Engineer: An aspartate sits on a strand of Wolbachia pipientis endoribonuclease YbeY, beside a patch of nonpolar side chains. That is the site for this minibinder.

The target is: MLEVSILDKRWHSITKDPQSFVLNIINASLKELKIDHYKPNISIALADDNLLHQLNLKFREIDKPTNVLSFPCEQLSSECDLGDIAIAVDTIERESHEYCISILTHTAHMLVHGLLHLLGYDHQKEDEEIIMKSLESKILALLEFEKEKYGR

The starting binder is: SKEEKKKELIKLVKEYEKALKKLGVKDPRPEELKKALESPDSDVDLFRILFSGKRRFKRFREENPQLKDPNNPKAREANEILDKILELIEALMQ

A model of the two together, with the target as the first chain:
């Protein structure tokens, strides 16, 4: 079961239906990773710098906002309980402008990135980073292919 | 206040646990949430507990056939309490 909480109204300025946008990305990612049949339990908070700053400080001891944070499920979980993702509209907007990429593409990338972290992928080492980037690129490419299939 | 809403949430979670017992359903999640609510260190700890809890309670209802029976008065009672829990969680997350 996928749960989306919109905690900052600016997400509606990025796309008219932020919930459907997030669900499409996460569902396509789960299907590509071949784990959609487990019906994993994931929560996504569409939030802001204030929440992500507090989470980053409390749980990573980093006194800065960040784009996305993942909280893998702990000992309270069932097999299908993956955890939580939080994403900050402010940081996504700033990074999109800085890197000259569309806000929707950057949001999709950060959601896929967050999902891979829930699944235990990491990018601390070079070989792990290569694997994550390859999966992210593949999933993002499929999402664009699906949009073309349904037209413009 | 947040403290009043948190105390009401703990009360509702206890009521939900009792309603599940009347229905013959065993679930450790209500007790686990209650314990976590009694000892959060900060507002962001509370947010994380609530956010995870919302997901877990919704998942359990979806997966449990006894909670899905619209003709069972005990299932309706449990679901009414759960709806109040979810509304209060949403208010606390704001």
């Amino acid at each position: 079961m996928l749960e989306v909480s919109i905690l900052d109204k600016r997400w509606h300025s990025i796309t008219k239906d932020p919930q459907s946008f997030v669900l499409n990305i996460i569902n396509a990612s789960l299907k590509e990773l071949k784990i959609d049949h487990y019906k994993p339990n994931i929560s996504i908070a569409l939030a802001d710098d204030n929440l992500l700053h507090q989470l980053n400080l409390k749980f990573r001891e980093i006194d800065k906002p960040t784009n996305v944070l993942s909280f893998p499920c702990e000992q309270l979980s069932s097999e299908c309980d993956l955890g939580d993702i939080a994403i900050a509209v402010d940081t996504i907007e700033r990074e999109s402008h800085e890197y000259c990429i569309s806000i929707l593409t950057h949001t999709a990338h950060m959601l896929v990135h967050g999902l891979l972290h829930l699944l235990g992928y990491d990018h601390q080492k070079e070989d792990e980073e290569i694997i994550m980037k390859s999966l992210e690129s593949k999933i993002l490419a499929l999402l664009e292919f699906e949009k073309e299939k349904y037209g413009r | 206040s947040k403290e009043e809403k948190k105390k009401e949430l703990i009360k509702l979670v206890k009521e939900y646990e009792k309603a599940l017992k009347k229905l013959g359903v065993k679930d450790p999640r209500p007790e686990e949430l209650k314990k976590a609510l009694e000892s959060p260190d900060s507002d962001v700890d509370l947010f994380r507990i609530l956010f995870s809890g919302k997901r877990r309670f919704k998942r359990f209802r979806e997966e449990n056939p006894q909670l899905k029976d619209p003709n069972n008065p005990k299932a309706r009672e449990a679901n009414e309490i759960l709806d109040k829990i979810l509304e209060l969680i949403e208010a606390l997350m704001q």

Analyst: That is target Asp84. The binder's third helix pairs Arg55 with it, while laying Val44, Phe47 and Phe51 along the patch. Every structure and binding effect here is a computational prediction, not a measurement. Each design is compared with its parent, the best so far.

Engineer: Does the design with tyrosine in place of Phe47 hold the target more tightly?

Analyst: Seemingly not; its predicted grip loosens sharply. Phe47 rests against target Leu7 and Leu51, whereas the variant has no reliable placement. A hydroxyl may be costly to bury among leucines.

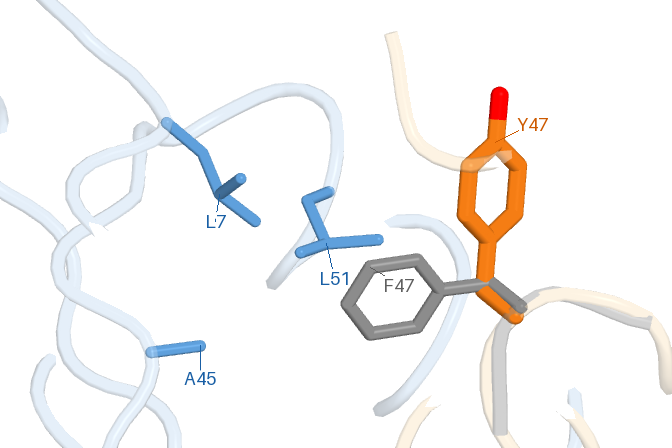
Tyrosine (orange) in place of Phe47 (gray), overlaid on the parent's pose, with target Leu7, Ala45 and Leu51 in blue. These views use one predicted model apiece and draw its polar contacts as dashes; the text goes by what most predictions agree on, which may be fewer bonds.

Engineer: Does aspartate in place of Ser42 strengthen binding?

Analyst: Yes, predicted binding strengthens. The loop serine has no steady partner, but aspartate forms a salt bridge with target Lys58, which plausibly explains the gain. Binder Asp45 gives up its bridge to that lysine, and binder Arg48 gains one to target Asp84. This becomes the parent.

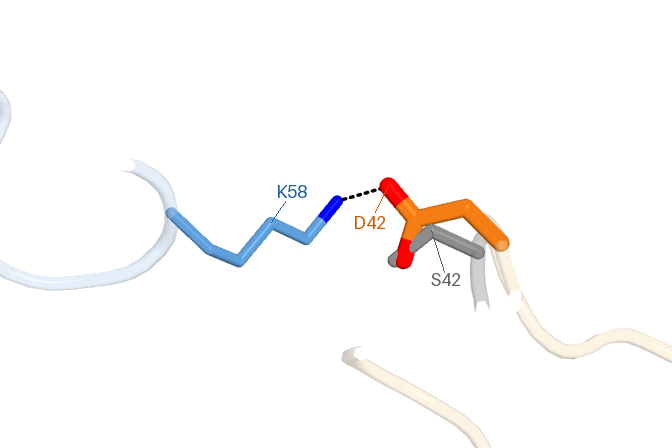
Aspartate in place of Ser42, with target Lys58.

Engineer: Could methionine in place of Arg55 weaken the interaction?

Analyst: Yes, it is predicted to. Arginine bridges target Asp81 and Asp84 and hydrogen-bonds to the Gly83 backbone. Methionine lies against target Met1, Glu3, Asn41 and Ile42 but makes none of those bonds. A new bridge from binder Arg59 to target Asp81 apparently cannot compensate.

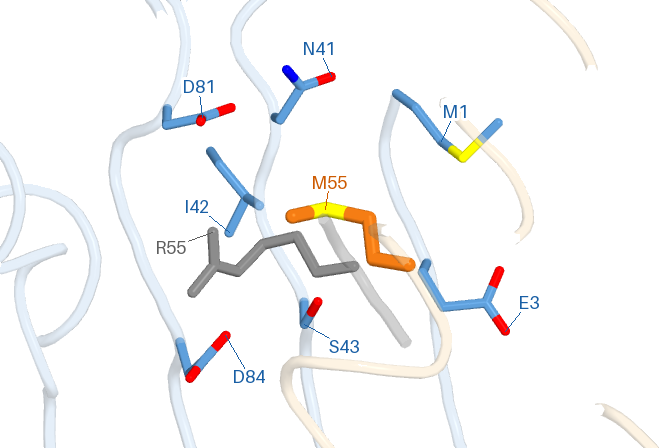
Methionine in place of Arg55, with target Asn41, Asp81 and Asp84.

Engineer: Is glutamate in place of Asp45 expected to increase affinity?

Analyst: No; little change is expected. Aspartate only grazes target Lys58 and Phe59, and the longer acid only grazes that lysine, so little seems at stake. The parent stays.

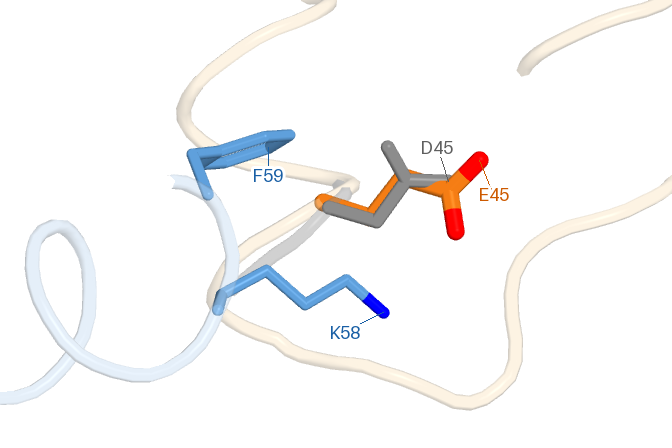
Glutamate in place of Asp45, with target Lys58 and Phe59.

Engineer: With valine in place of Leu50 and glutamine in place of Glu90, does the binder hold on more tightly?

Analyst: Seemingly yes, by prediction, and both edits carry forward. Position 50 has no steady target contact either way. Position 90 brushes target Ser5, and now Leu7 too, while binder Met93 settles against that leucine. The added packing may help, but neither edit can be credited alone.

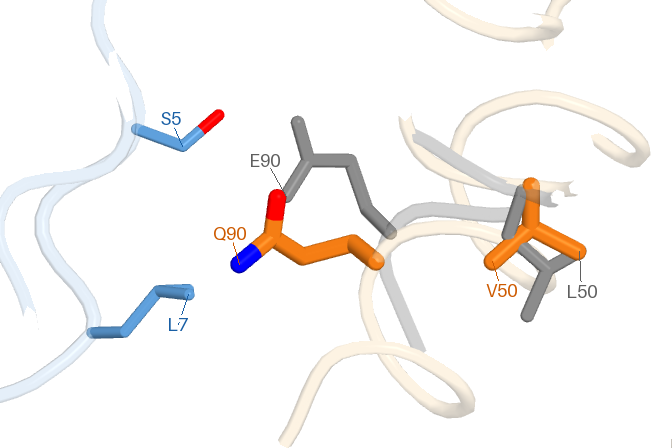
Glutamine in place of Glu90 and valine in place of Leu50, with target Ser5 and Leu7.

Engineer: Does glutamine in place of Phe47 strengthen binding?

Analyst: No, predicted binding gets far weaker. In this parent the ring touches target Leu7, Leu51 and Leu55; with glutamine, the binder's position is uncertain. A polar amide probably suits those leucines poorly.

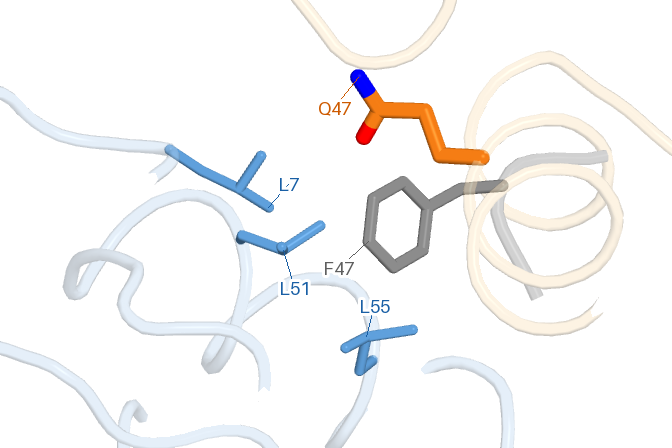
Glutamine in place of Phe47, with target Leu7, Leu51 and Leu55.

Engineer: Could lysine in place of Arg55, with arginine in place of Met93, weaken the interaction?

Analyst: Yes, a large weakening is predicted, with no dependable pose. Lysine keeps the charge but may not span target Asp81, Asp84 and Gly83 as arginine's broad tip does. Arg93 also puts charge where methionine meets target Leu7. Either could be responsible.

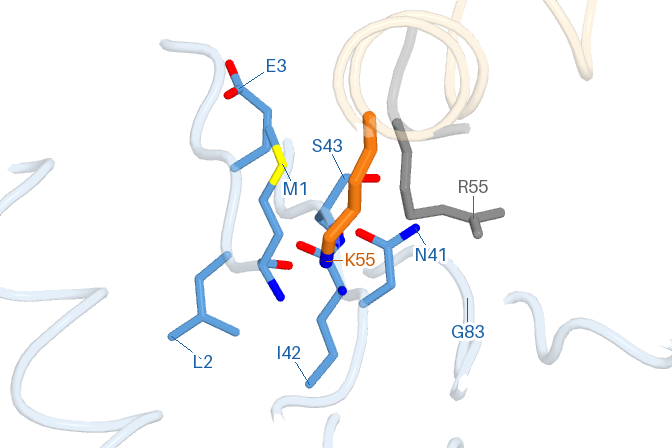
Lysine in place of Arg55, overlaid on the parent's pose, with target Asn41, Ser43 and Gly83.

Engineer: Are glutamate in place of Asp45 and tyrosine in place of Phe51 expected to increase affinity?

Analyst: No; a large decrease is expected, and the docking is uncertain. Phe51 sits on target Ser43, Ile44, Ala45 and Asp84. Since Glu45 alone is about neutral in an earlier parent, suspicion falls on tyrosine, whose hydroxyl may not fit there.

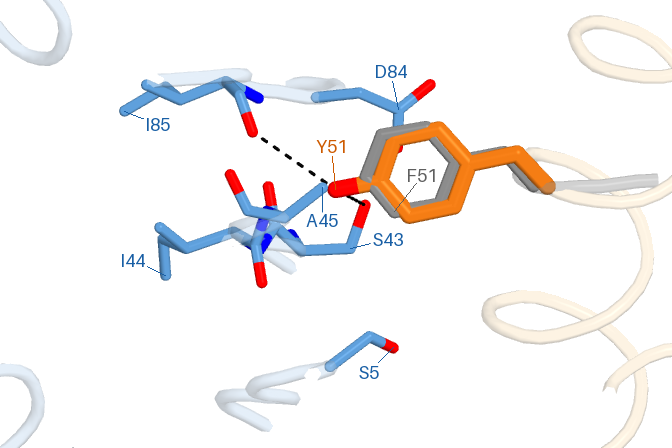
Tyrosine in place of Phe51, with target Ser43, Ile44, Ala45 and Asp84.

Engineer: With leucine in place of Val44 and glycine in place of Phe51, is the hold tighter?

Analyst: Seemingly not; the modelled grip loosens greatly, leaving no clear pose. Glycine removes the ring covering the target's strands and may destabilize the helix. Leucine might also crowd target Gln54, Leu55 and Lys58, where valine fits.

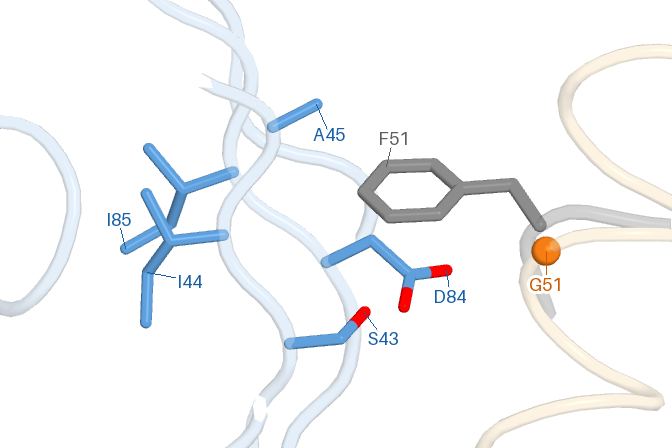
Glycine in place of Phe51, overlaid on the parent's pose, with target Ser43, Ala45 and Asp84.

Engineer: Does proline in place of Arg59 strengthen binding?

Analyst: No, computed binding gets much weaker. Arginine touches target Met1 and Asn41 and hydrogen-bonds to the Lys39 backbone; the variant cannot be placed reliably. Proline lacks a backbone amide hydrogen and probably distorts the binding helix.

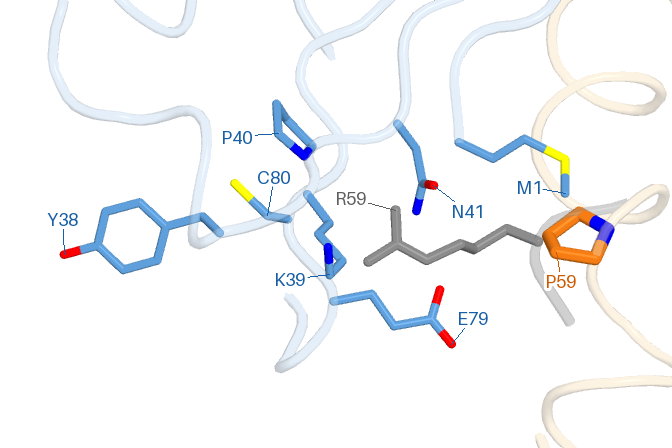
Proline in place of Arg59, with target Met1, Lys39 and Asn41.

Engineer: Could serine in place of Asp45, histidine in place of Lys54 and lysine in place of Arg59 weaken the interaction?

Analyst: Yes, severely, in a prediction that yields no trustworthy pose. Binder Lys54 bridges target Glu3 and hydrogen-bonds to Ser5. Shorter, mostly neutral histidine may lose both, though the other edits could contribute.

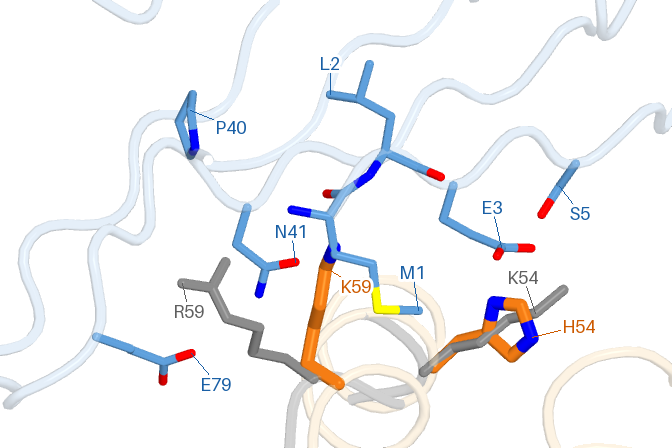
Lysine in place of Arg59 and histidine in place of Lys54, overlaid on the parent's pose, with target Glu3, Ser5 and Asn41.

Engineer: Are tryptophan in place of Phe51, methionine in place of Phe57 and glycine in place of Arg59 expected to increase affinity?

Analyst: Yes, an increase is expected, and all three enter the parent. Tryptophan keeps contact with target Ala45 and Asp84, reaches Phe71, Ile85 and Ala86, and hydrogen-bonds to Ser43. Position 57 has no steady partner, Gly59 gives up most of arginine's contacts, and binder Phe47 leaves target Leu55. The larger ring is a plausible cause, but it is not isolated.

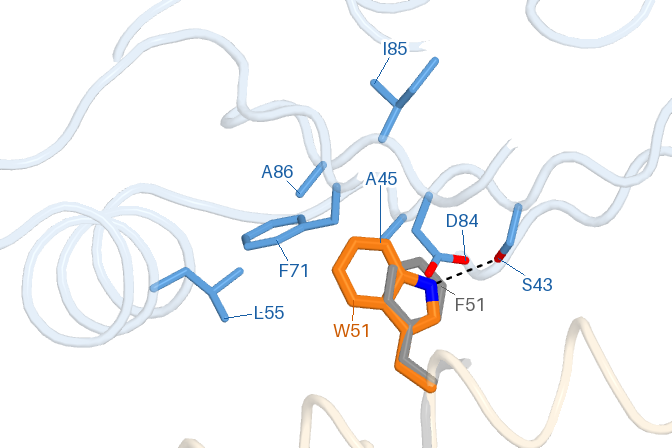
Tryptophan in place of Phe51, with target Ser43, Phe71, Ile85 and Ala86.

Engineer: With methionine in place of Phe47, glutamate in place of Arg48 and alanine in place of Met93, does the binder hold tighter?

Analyst: Seemingly not; its predicted grip is far looser and its placement unclear. Arg48 lies against target Phe59 and Phe71 and bridges Asp84, which glutamate would likely repel. The other edits may thin the packing around target Leu7.

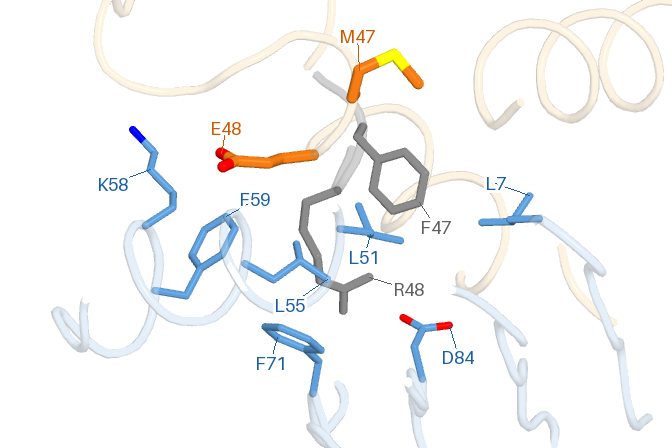
Glutamate in place of Arg48 and methionine in place of Phe47, overlaid on the parent's pose, with target Leu7, Phe71 and Asp84.

Engineer: Do tyrosine in place of Glu32, lysine in place of Ser52 and leucine in place of Lys54 strengthen binding?

Analyst: No, modelled binding gets far weaker. Leucine still touches target Glu3 but cannot form lysine's salt bridge, perhaps the main cost. Position 32 loses only a glancing contact with target Gln75, and position 52 skims target Asp84 either way.

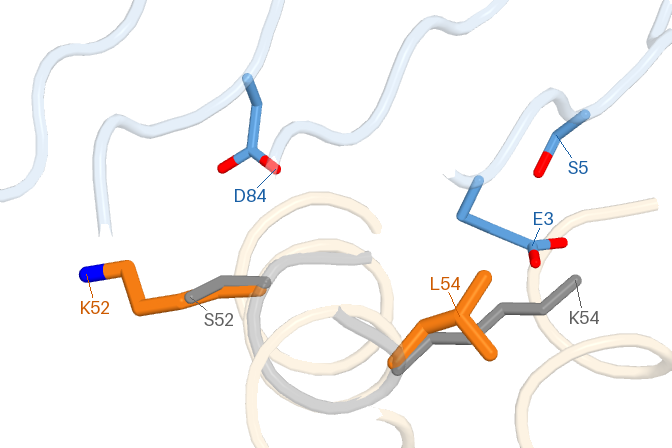
Leucine in place of Lys54 and lysine in place of Ser52, with target Glu3, Ser5 and Asp84.

Engineer: Could arginine in place of Lys34, leucine in place of Trp51 and aspartate in place of Glu63 weaken the interaction?

Analyst: Yes, a steep loss is predicted. Of tryptophan's target partners, leucine keeps only Ala45 and Asp84, and the shorter Asp63 loses a hydrogen bond to target Asn41. Both losses may matter, despite a new bridge from binder Arg56 to target Asp81. Position 34 stays off the interface.

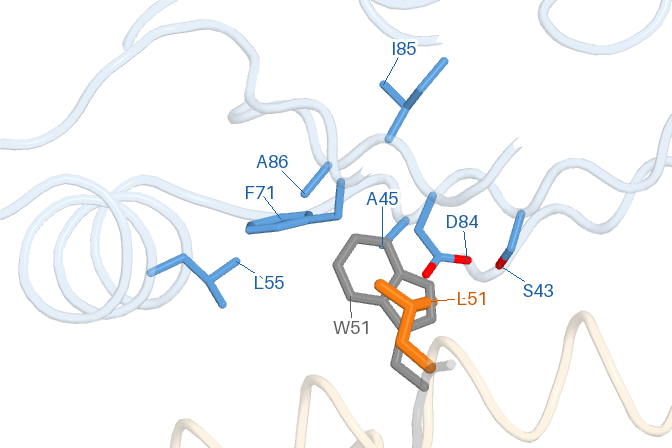
Leucine in place of Trp51, with target Ser43, Ala45, Phe71 and Asp84.

Engineer: Is lysine in place of Phe47 expected to increase affinity?

Analyst: No; a large decrease is expected, with no settled pose. Trading the ring for a charge beside target Leu7 and Leu51 probably carries a heavy cost in shedding water.

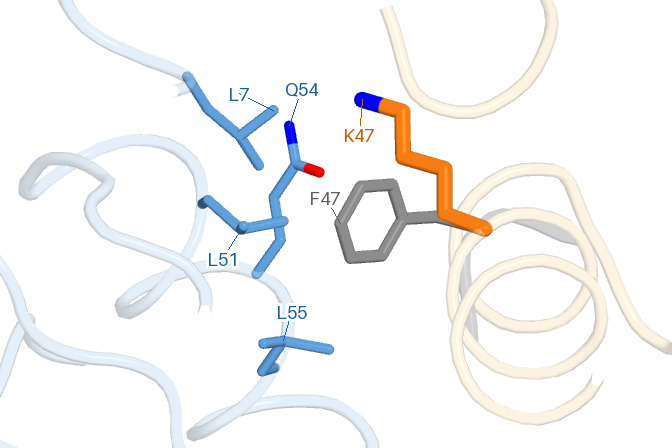
Lysine in place of Phe47, with target Leu7, Leu51 and Leu55.

Engineer: With alanine in place of Val13, asparagine in place of Asp41 and histidine in place of Lys54, is the hold tighter?

Analyst: Seemingly not; the computed grip loosens drastically, and no reliable complex emerges. Two salt bridges are at risk, binder Asp41 to target Lys58 and binder Lys54 to target Glu3. Val13 has no steady target contact but might support the fold.

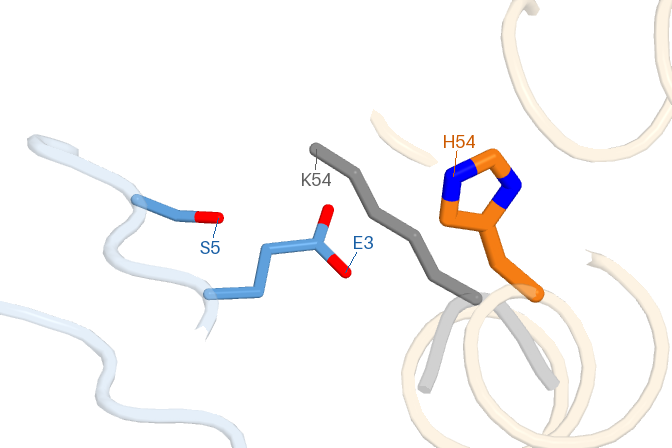
Histidine in place of Lys54, with target Glu3 and Ser5.

Engineer: Do aspartate in place of Glu32, asparagine in place of Arg48 and phenylalanine in place of Lys54 strengthen binding?

Analyst: No, predicted binding gets much weaker, and the pose is in doubt. Removing the positive partners of target Asp84 and Glu3 is the likeliest reason, since Glu32 hardly reaches target Gln75.

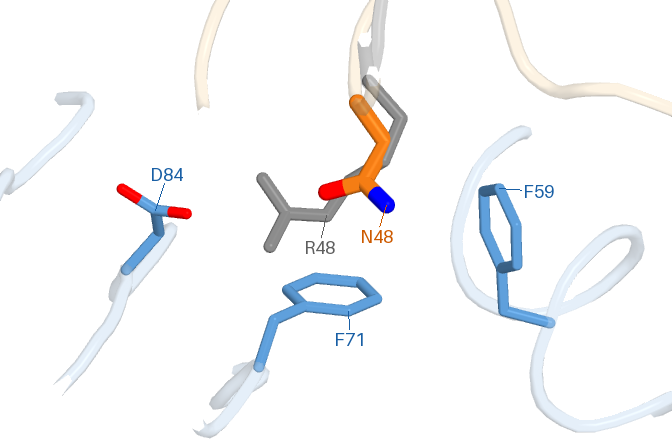
Asparagine in place of Arg48, overlaid on the parent's pose, with target Phe59, Phe71 and Asp84.

Engineer: Which design is best overall?

Analyst: The one carrying Asp42, Val50, Trp51, Met57, Gly59 and Gln90. It is predicted to bind far better than the start, with a confidently modelled interface.

Its sequence is: SKEEKKKELIKLVKEYEKALKKLGVKDPRPEELKKALESPDDDVDLFRIVWSGKRRMKGFREENPQLKDPNNPKAREANEILDKILELIQALMQ

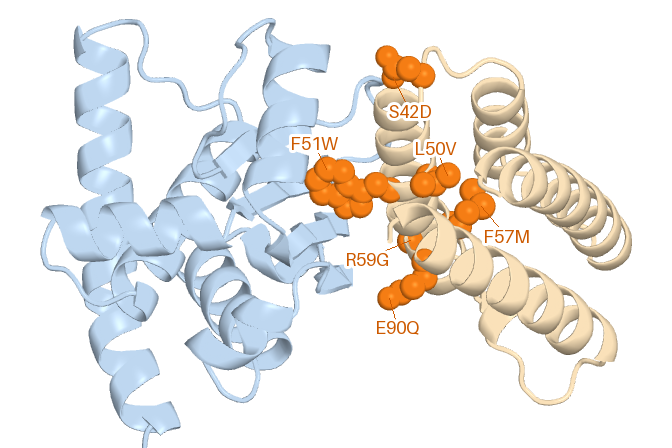
The final complex, with the target pale blue, the binder pale orange and side chains that differ from the start as orange spheres.

Engineer: What does this target want from a binder?

Analyst: The predictions favor a helix with two aromatic anchors: phenylalanine at 47 against target Leu7 and Leu51, and tryptophan at 51 over the strands, hydrogen-bonded to target Ser43. Binder Val44 and Met93 extend the nonpolar contact.

Around these, they favor matched charges: arginines at 48 and 55 for target Asp84, the latter also reaching Asp81, lysines at 54 and 58 for target Glu3, and loop aspartates at 41 and 42 for target Lys58.

They disfavor polar or charged side chains at 47, even tyrosine, as well as methionine at 55 and proline at 59. On the less certain evidence of combined edits, they also disfavor glycine, leucine or tyrosine at 51, lysine at 55, and losing the positive charge at 48 or 54.